# Reviewing a minibinder against a DUF1488 protein

The target is a DUF1488 domain-containing protein from Gammaproteobacteria, or possibly one domain of it.

Target sequence: MSQWSVDKIWWDRAREILKFRLIDEDGEKFLCGVTQIAINDYYGTDDTEEAAEENFDNNEDEIVAIANFLIQQDAADEDGLYLITSGILR

Its site spans strands bearing Trp10, Lys19, Arg21 and Leu31, and loops bearing Arg15, Glu78 and Asp79. The 94-residue binder meets it with helices 3 and 4 and the loop between them.

Starting binder: NNYSPKDDKALIKVMEKIIELVAQGDPSLIEAIEEALEELFEMVEELPFSLSALKLVRRSLYKLMVEYDLPDEVIDRVEKVAGALTEKIEELEQ

Structure prediction before any mutation:
Amino acid sequence: MSQWSVDKIWWDRAREILKFRLIDEDGEKFLCGVTQIAINDYYGTDDTEEAAEENFDNNEDEIVAIANFLIQQDAADEDGLYLITSGILR
Amino acid sequence: NNYSPKDDKALIKVMEKIIELVAQGDPSLIEAIEEALEELFEMVEELPFSLSALKLVRRSLYKLMVEYDLPDEVIDRVEKVAGALTEKIEELEQ
Repeated sequence: MSQWSVDKIWWDRAREILKFRLIDEDGEKFLCGVTQIAINDYYGTDDTEEAAEENFDNNEDEIVAIANFLIQQDAADEDGLYLITSGILR
Repeated sequence: NNYSPKDDKALIKVMEKIIELVAQGDPSLIEAIEEALEELFEMVEELPFSLSALKLVRRSLYKLMVEYDLPDEVIDRVEKVAGALTEKIEELEQ
């Protein structure tokens, strides 16, 4: 069982995606993200950058588990981004 | 959209310069990297490019984000350029 860590978080403001880099036990790096609207709707908060950051910080383990599921399914977009969208979160 | 293969090549050449600078891992090169990213941004804003060149450059920028530990100011500039690329790509795919 890999233990995954988030080593960097930043905003793609043009697409309103909170991006993060995941690193596995072997040091392999993955570009991940969650849309602002997806994370805020899922946790039931206002749709702001600040709320998205708080939701991520408070629920990192769940978000990372979902990103890991996308990685296991090889579900990256054309740019290699494993993106969590509203459809994925329900 | 009306583009020139010569302009596509120039765009890709600036992207290759950015990759070469980043790959050196030298903090003294951060200003040169930011200047090259600004040049890339200005080209994307001012000139037409093919869909394939725009997508290639955007993917190359994201590969830098995966492969290297970039300072926050460089990340912000990369995302600014990638955002401009995305706007142009969406216009062409409309």

All structures and binding effects here are computed, not measured. Each step changes one binder residue in the incumbent, the best design so far.

## Glu20Ala

The Glu20Ala mutant should bind the target about as well as the incumbent. Neither side chain at this helix 1 position makes steady target contact, which probably explains the indifference. Glu20 stays.

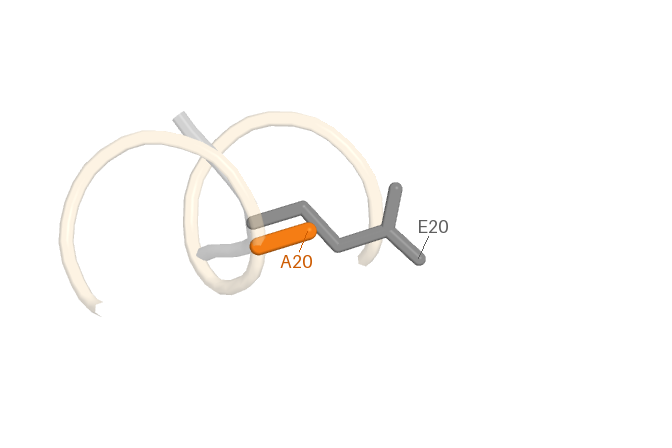
Glu20Ala, with no target residue near enough to draw; close-ups show old side chains in gray, new ones in orange and target residues in blue. Throughout, dashed lines are the polar contacts of just the one model drawn; only those that persist from model to model count as bonds in the text.

## Glu67Lys

With Glu67Lys, the interface is likely about as good as the incumbent's. Both residues, on helix 3, only graze the target's Arg21 and Lys29, apparently too lightly for charge reversal to matter. Glu67 stays.

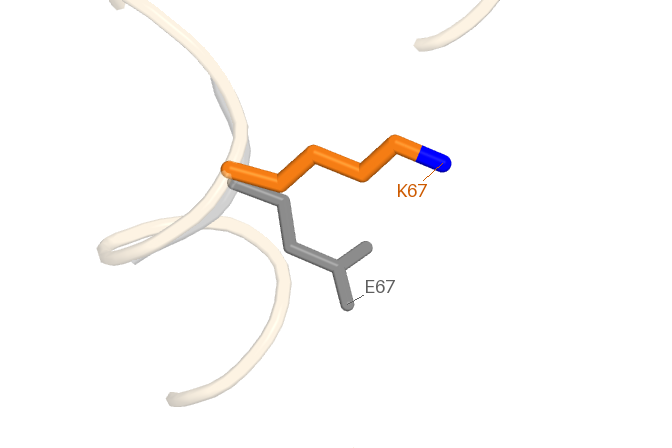
Glu67Lys, with no target residue close enough to draw.

## Val66Leu

Here Val66Leu raises predicted binding and is carried forward. This helix 3 position keeps its backbone hydrogen bond to the target's Arg21 and its packing against Lys29 and Leu31, while the longer leucine also reaches Phe30. That added nonpolar contact may help in this design, although binder Arg59 and Tyr62 lose contacts.

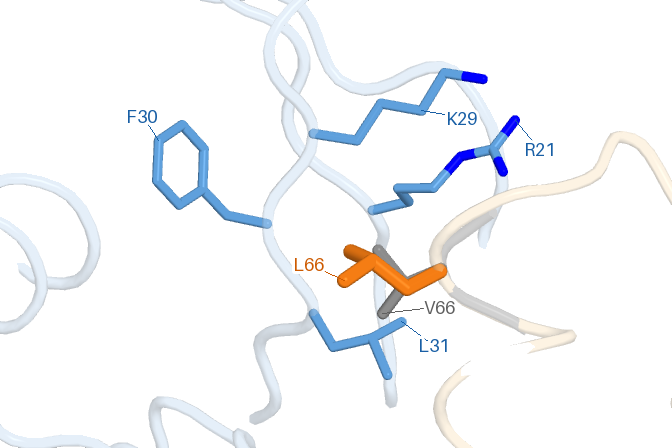
Val66Leu beside target Arg21, Lys29, Phe30 and Leu31.

## Leu70Gln

For Leu70Gln, the predicted effect on binding is unfavorable. Either loop residue merely brushes the target's Lys8, but binder Met65 loses its backbone hydrogen bond to target Arg21. Leucine may help hold the loop in shape, and it is retained.

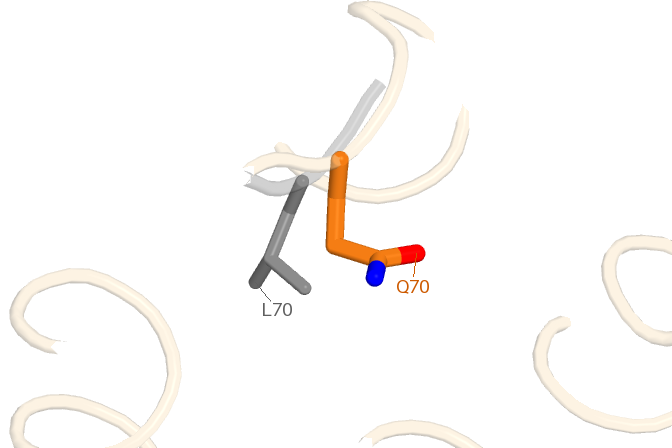
Leu70Gln, with no target residue within drawing range.

## Tyr68Asp

The binder carrying Tyr68Asp is predicted to roughly match the incumbent. This loop position trades a backbone hydrogen bond to the target's Arg21 for a salt bridge with Lys29. Binder Glu67 gains a backbone bond to Arg21, while Asp69 loses its salt bridge there. The exchanges seem to cancel, and Tyr68 stays.

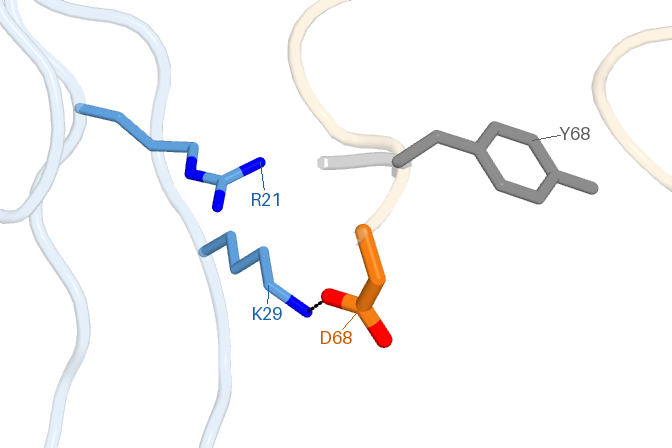
Tyr68Asp beside target Arg21 and Lys29.

## Leu70Arg

With Leu70Arg, predicted binding goes down sharply. Arginine also just skims the target's Lys8. Binder Met65 again loses its backbone bond to target Arg21, and binder Asp72 loses its salt bridge with Lys8. Both polar replacements thus appear to unsettle the loop's neighbors, so Leu70 remains.

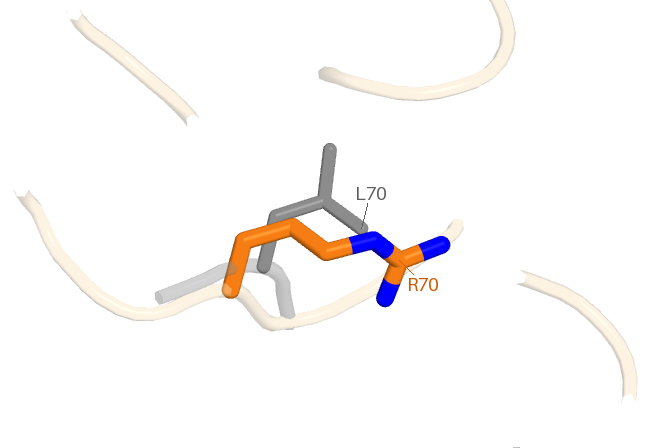
Leu70Arg, with no target residue near enough to show.

## Glu79Leu

The Glu79Leu mutant should bind less tightly than the incumbent. On helix 4, glutamate hydrogen-bonds to the target's Trp10, lies against Trp10 and Asp12, and forms a salt bridge with Lys19. Leucine keeps only the Trp10 packing. Losing the polar bonds probably outweighs relief from the like charge of Asp12, and Glu79 stays.

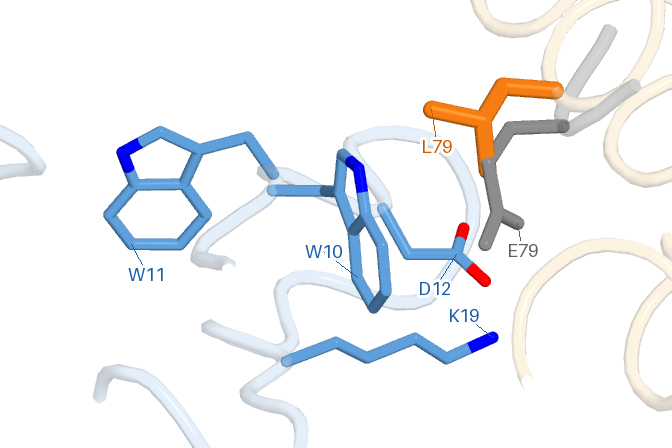
Glu79Leu beside target Trp10, Trp11, Asp12 and Lys19.

## Met65Glu

With Met65Glu, the interface is likely better than the incumbent's, and the change is adopted. Methionine on helix 3 rests against the target's Trp10 and Leu31. Glutamate gives up Leu31 but adds a hydrogen bond to Trp10 and a salt bridge with Lys19. A carboxylate plausibly suits the adjacent indole NH and lysine charge. Binder Arg59 and Tyr62 also recover their lost contacts.

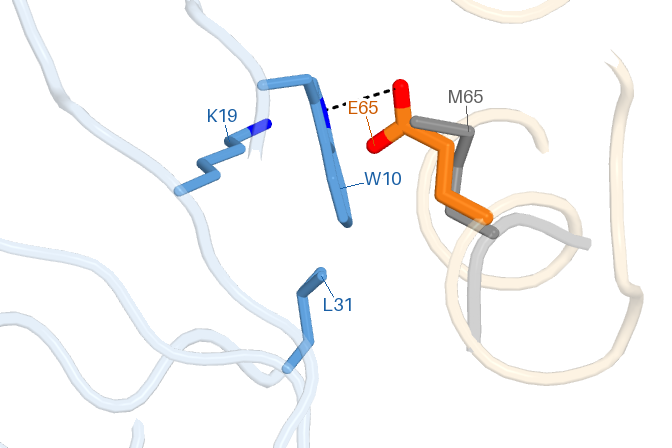
Met65Glu beside target Trp10, Lys19 and Leu31.

## Val81Ala

Here Val81Ala improves predicted binding and joins the incumbent. Neither residue on helix 4 steadily touches the target. Binder Tyr62 gains packing against target Lys19, while binder Arg58 loses its salt bridge with target Glu78. These shifts do not clearly explain the gain.

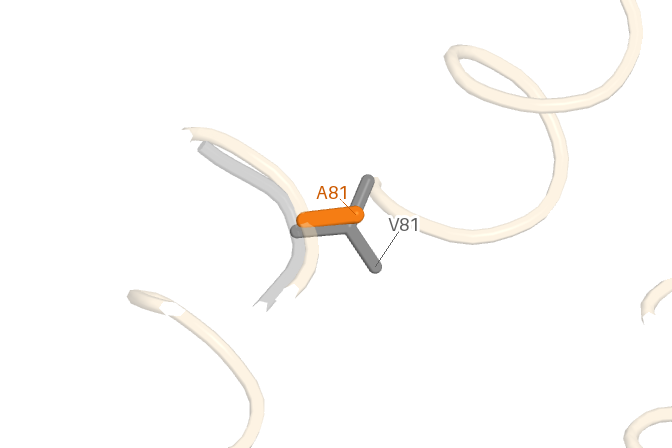
Val81Ala, with no target residue close enough to draw.

## Glu65Gln

For Glu65Gln, the prediction is strongly unfavorable. Glutamine keeps the packing against target Trp10 and the backbone bond to Arg21, but loses the Trp10 hydrogen bond and the Lys19 salt bridge. Because the side chains are nearly the same shape, this points to the carboxylate itself. Glu65 stays.

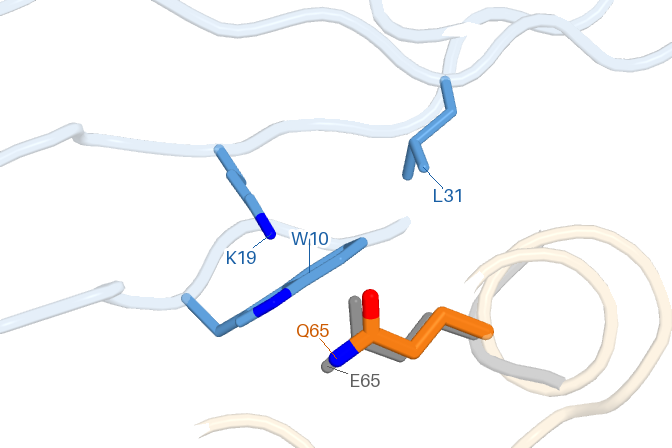
Glu65Gln beside target Trp10, Lys19 and Leu31.

## Lys55Asn

The binder carrying Lys55Asn is expected to fall far behind the incumbent. Lysine on helix 3 lies against the target's Glu78 and pairs with its charge. Asparagine, shorter and neutral, makes no steady contact, and binder Tyr62 loses hold of target Asp12 and Lys19. Lys55 seems to anchor this end of the interface and is kept.

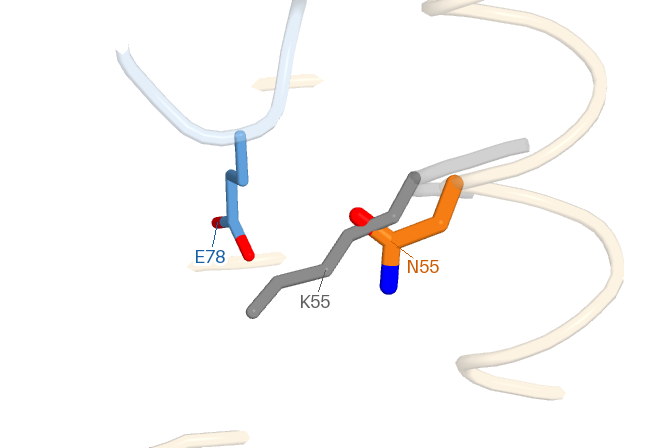
Lys55Asn beside target Glu78.

## Leu66Ala

With Leu66Ala, predicted binding stays about level. Alanine loses the target's Lys29 and Phe30 but keeps the Leu31 packing and the backbone bond to Arg21, while binder Tyr62 gains contact with target Leu81. Leucine's extra reach therefore looks dispensable in this design, so size alone cannot explain its earlier gain. Leu66 remains.

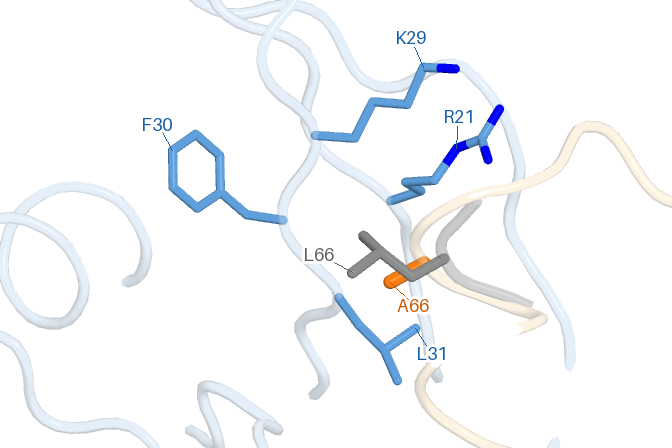
Leu66Ala beside target Arg21, Lys29, Phe30 and Leu31.

## Gly83Trp

The Gly83Trp mutant should bind much less tightly than the incumbent. Glycine on helix 4 hardly meets the target's Ala14, whereas tryptophan presses against it. Binder Lys55 loses packing with target Glu78, and Tyr62 its hydrogen bond to target Asp12, suggesting that the bulky ring displaces the binder. Gly83 stays.

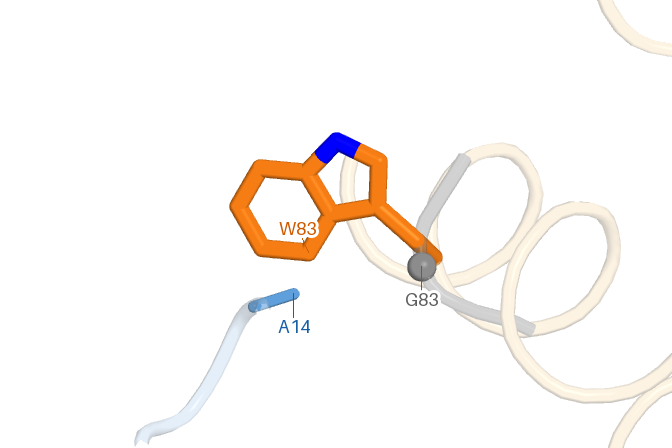
Gly83Trp beside target Ala14.

## Glu65Tyr

With Glu65Tyr, the interface is likely far worse than the incumbent's. Tyrosine covers the target's Trp10 and Leu31, much as methionine did, but lacks glutamate's Trp10 hydrogen bond and Lys19 salt bridge. Binder Lys55 and Tyr62 also lose contacts. Packing seems a poor substitute for the carboxylate, and Glu65 is kept.

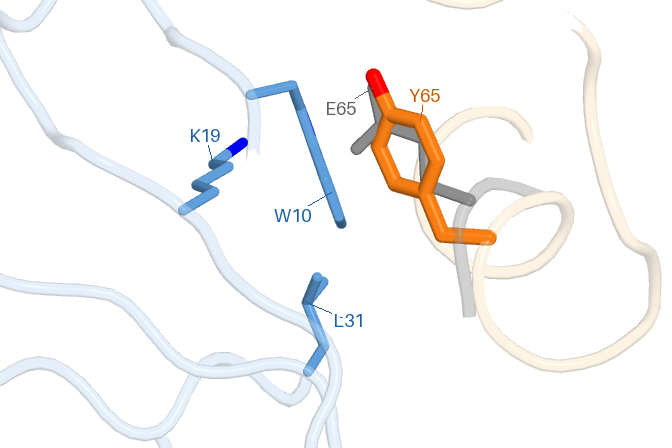
Glu65Tyr beside target Trp10, Lys19 and Leu31.

## Arg58Leu

Here Arg58Leu lowers predicted binding. Arginine on helix 3 forms a salt bridge with the target's Asp79, which leucine scarcely reaches, and binder Lys55 and Tyr62 shed contacts too. The bridge appears worth the like charge of nearby target Arg15, so Arg58 stays.

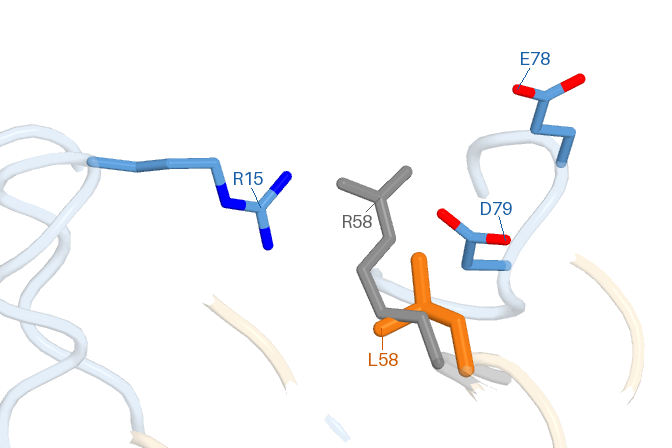
Arg58Leu beside target Arg15, Glu78 and Asp79.

## Leu47Phe

For Leu47Phe, the predicted effect is roughly neutral. Neither loop residue has steady target contact, and new packing between binder Glu79 and target Trp11 brings no evident benefit. Leu47 remains.

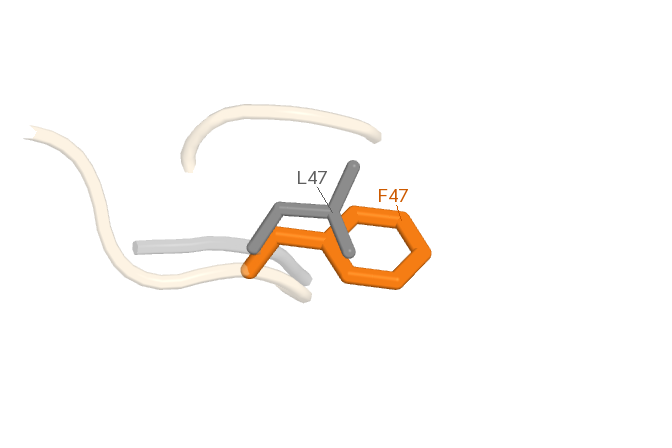
Leu47Phe, with no target residue within drawing range.

## Glu79Asp

The binder carrying Glu79Asp is predicted to trail the incumbent by a wide margin. Aspartate preserves the hydrogen bond to target Trp10 and the salt bridge with Lys19, but no longer lies against Trp10. Binder Lys55 and Arg59 also lose contacts with target Glu78. The shorter side chain may force the binder to shift to keep its bonds. Glu79 stays.

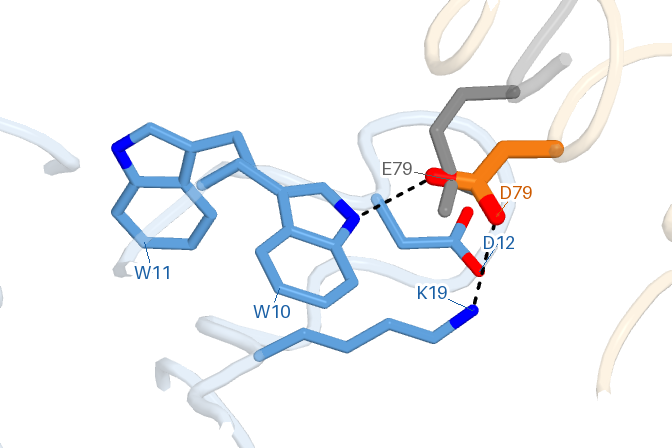
Glu79Asp beside target Trp10, Trp11, Asp12 and Lys19.

## Leu85Ala

With Leu85Ala, predicted binding goes up, and the change is adopted. This helix 4 position has no steady target contact before or after, but binder Tyr62 gains packing against target Leu81. A smaller side chain may let the helices settle differently, though the contacts leave the cause uncertain.

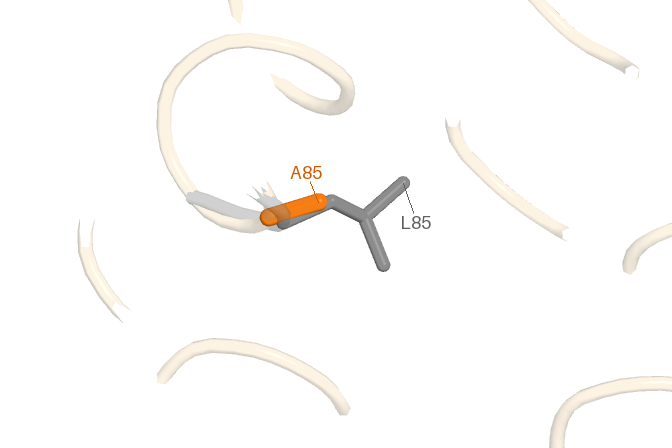
Leu85Ala, with no target residue near enough to show.

## Arg59Lys

The Arg59Lys mutant should bind about as well as the incumbent. Lysine on helix 3 still lies against the target's Asp79 but drops the hydrogen bond to the Glu78 backbone, which therefore seems to contribute little. Arg59 stays.

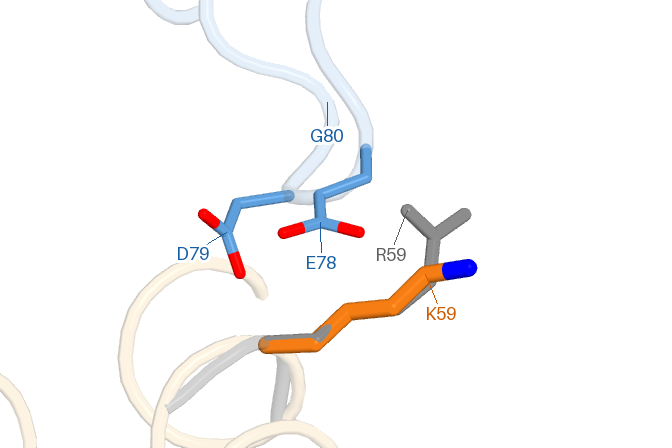
Arg59Lys beside target Glu78, Asp79 and Gly80.

## What this target wants

The best design combines Val66Leu, Met65Glu, Val81Ala and Leu85Ala. It is predicted to bind far better than the starting design, with a confidently modelled interface.

Final binder: NNYSPKDDKALIKVMEKIIELVAQGDPSLIEAIEEALEELFEMVEELPFSLSALKLVRRSLYKLELEYDLPDEVIDRVEKAAGAATEKIEELEQ

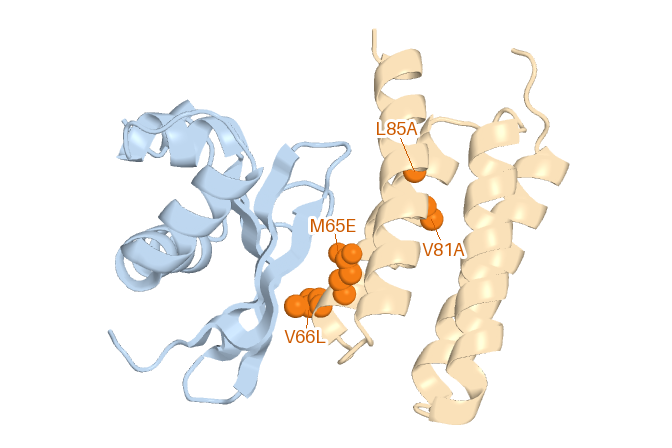
The final complex, with the target in pale blue, the binder in pale orange and side chains that differ from the start as orange spheres.

The predictions favor glutamates at binder positions 65 and 79, both engaging the target's Trp10 and Lys19. Charge appears important at both, and length also matters at 79. They likewise favor long, positive side chains at binder positions 55 and 58, facing target Glu78 and Asp79. Binder Tyr62 contacts both regions, though no step tests it directly.

Binder position 66 takes leucine or alanine against target Leu31, and position 59 takes arginine or lysine. Away from direct contact, the predictions favor alanine at binder positions 81 and 85, and leucine at 70.

The changes they argue against in the binder are removing the charge at 55, 58, 65 or 79, shortening Glu79, putting a polar residue at 70, and placing bulk at 83, opposite the target's Ala14.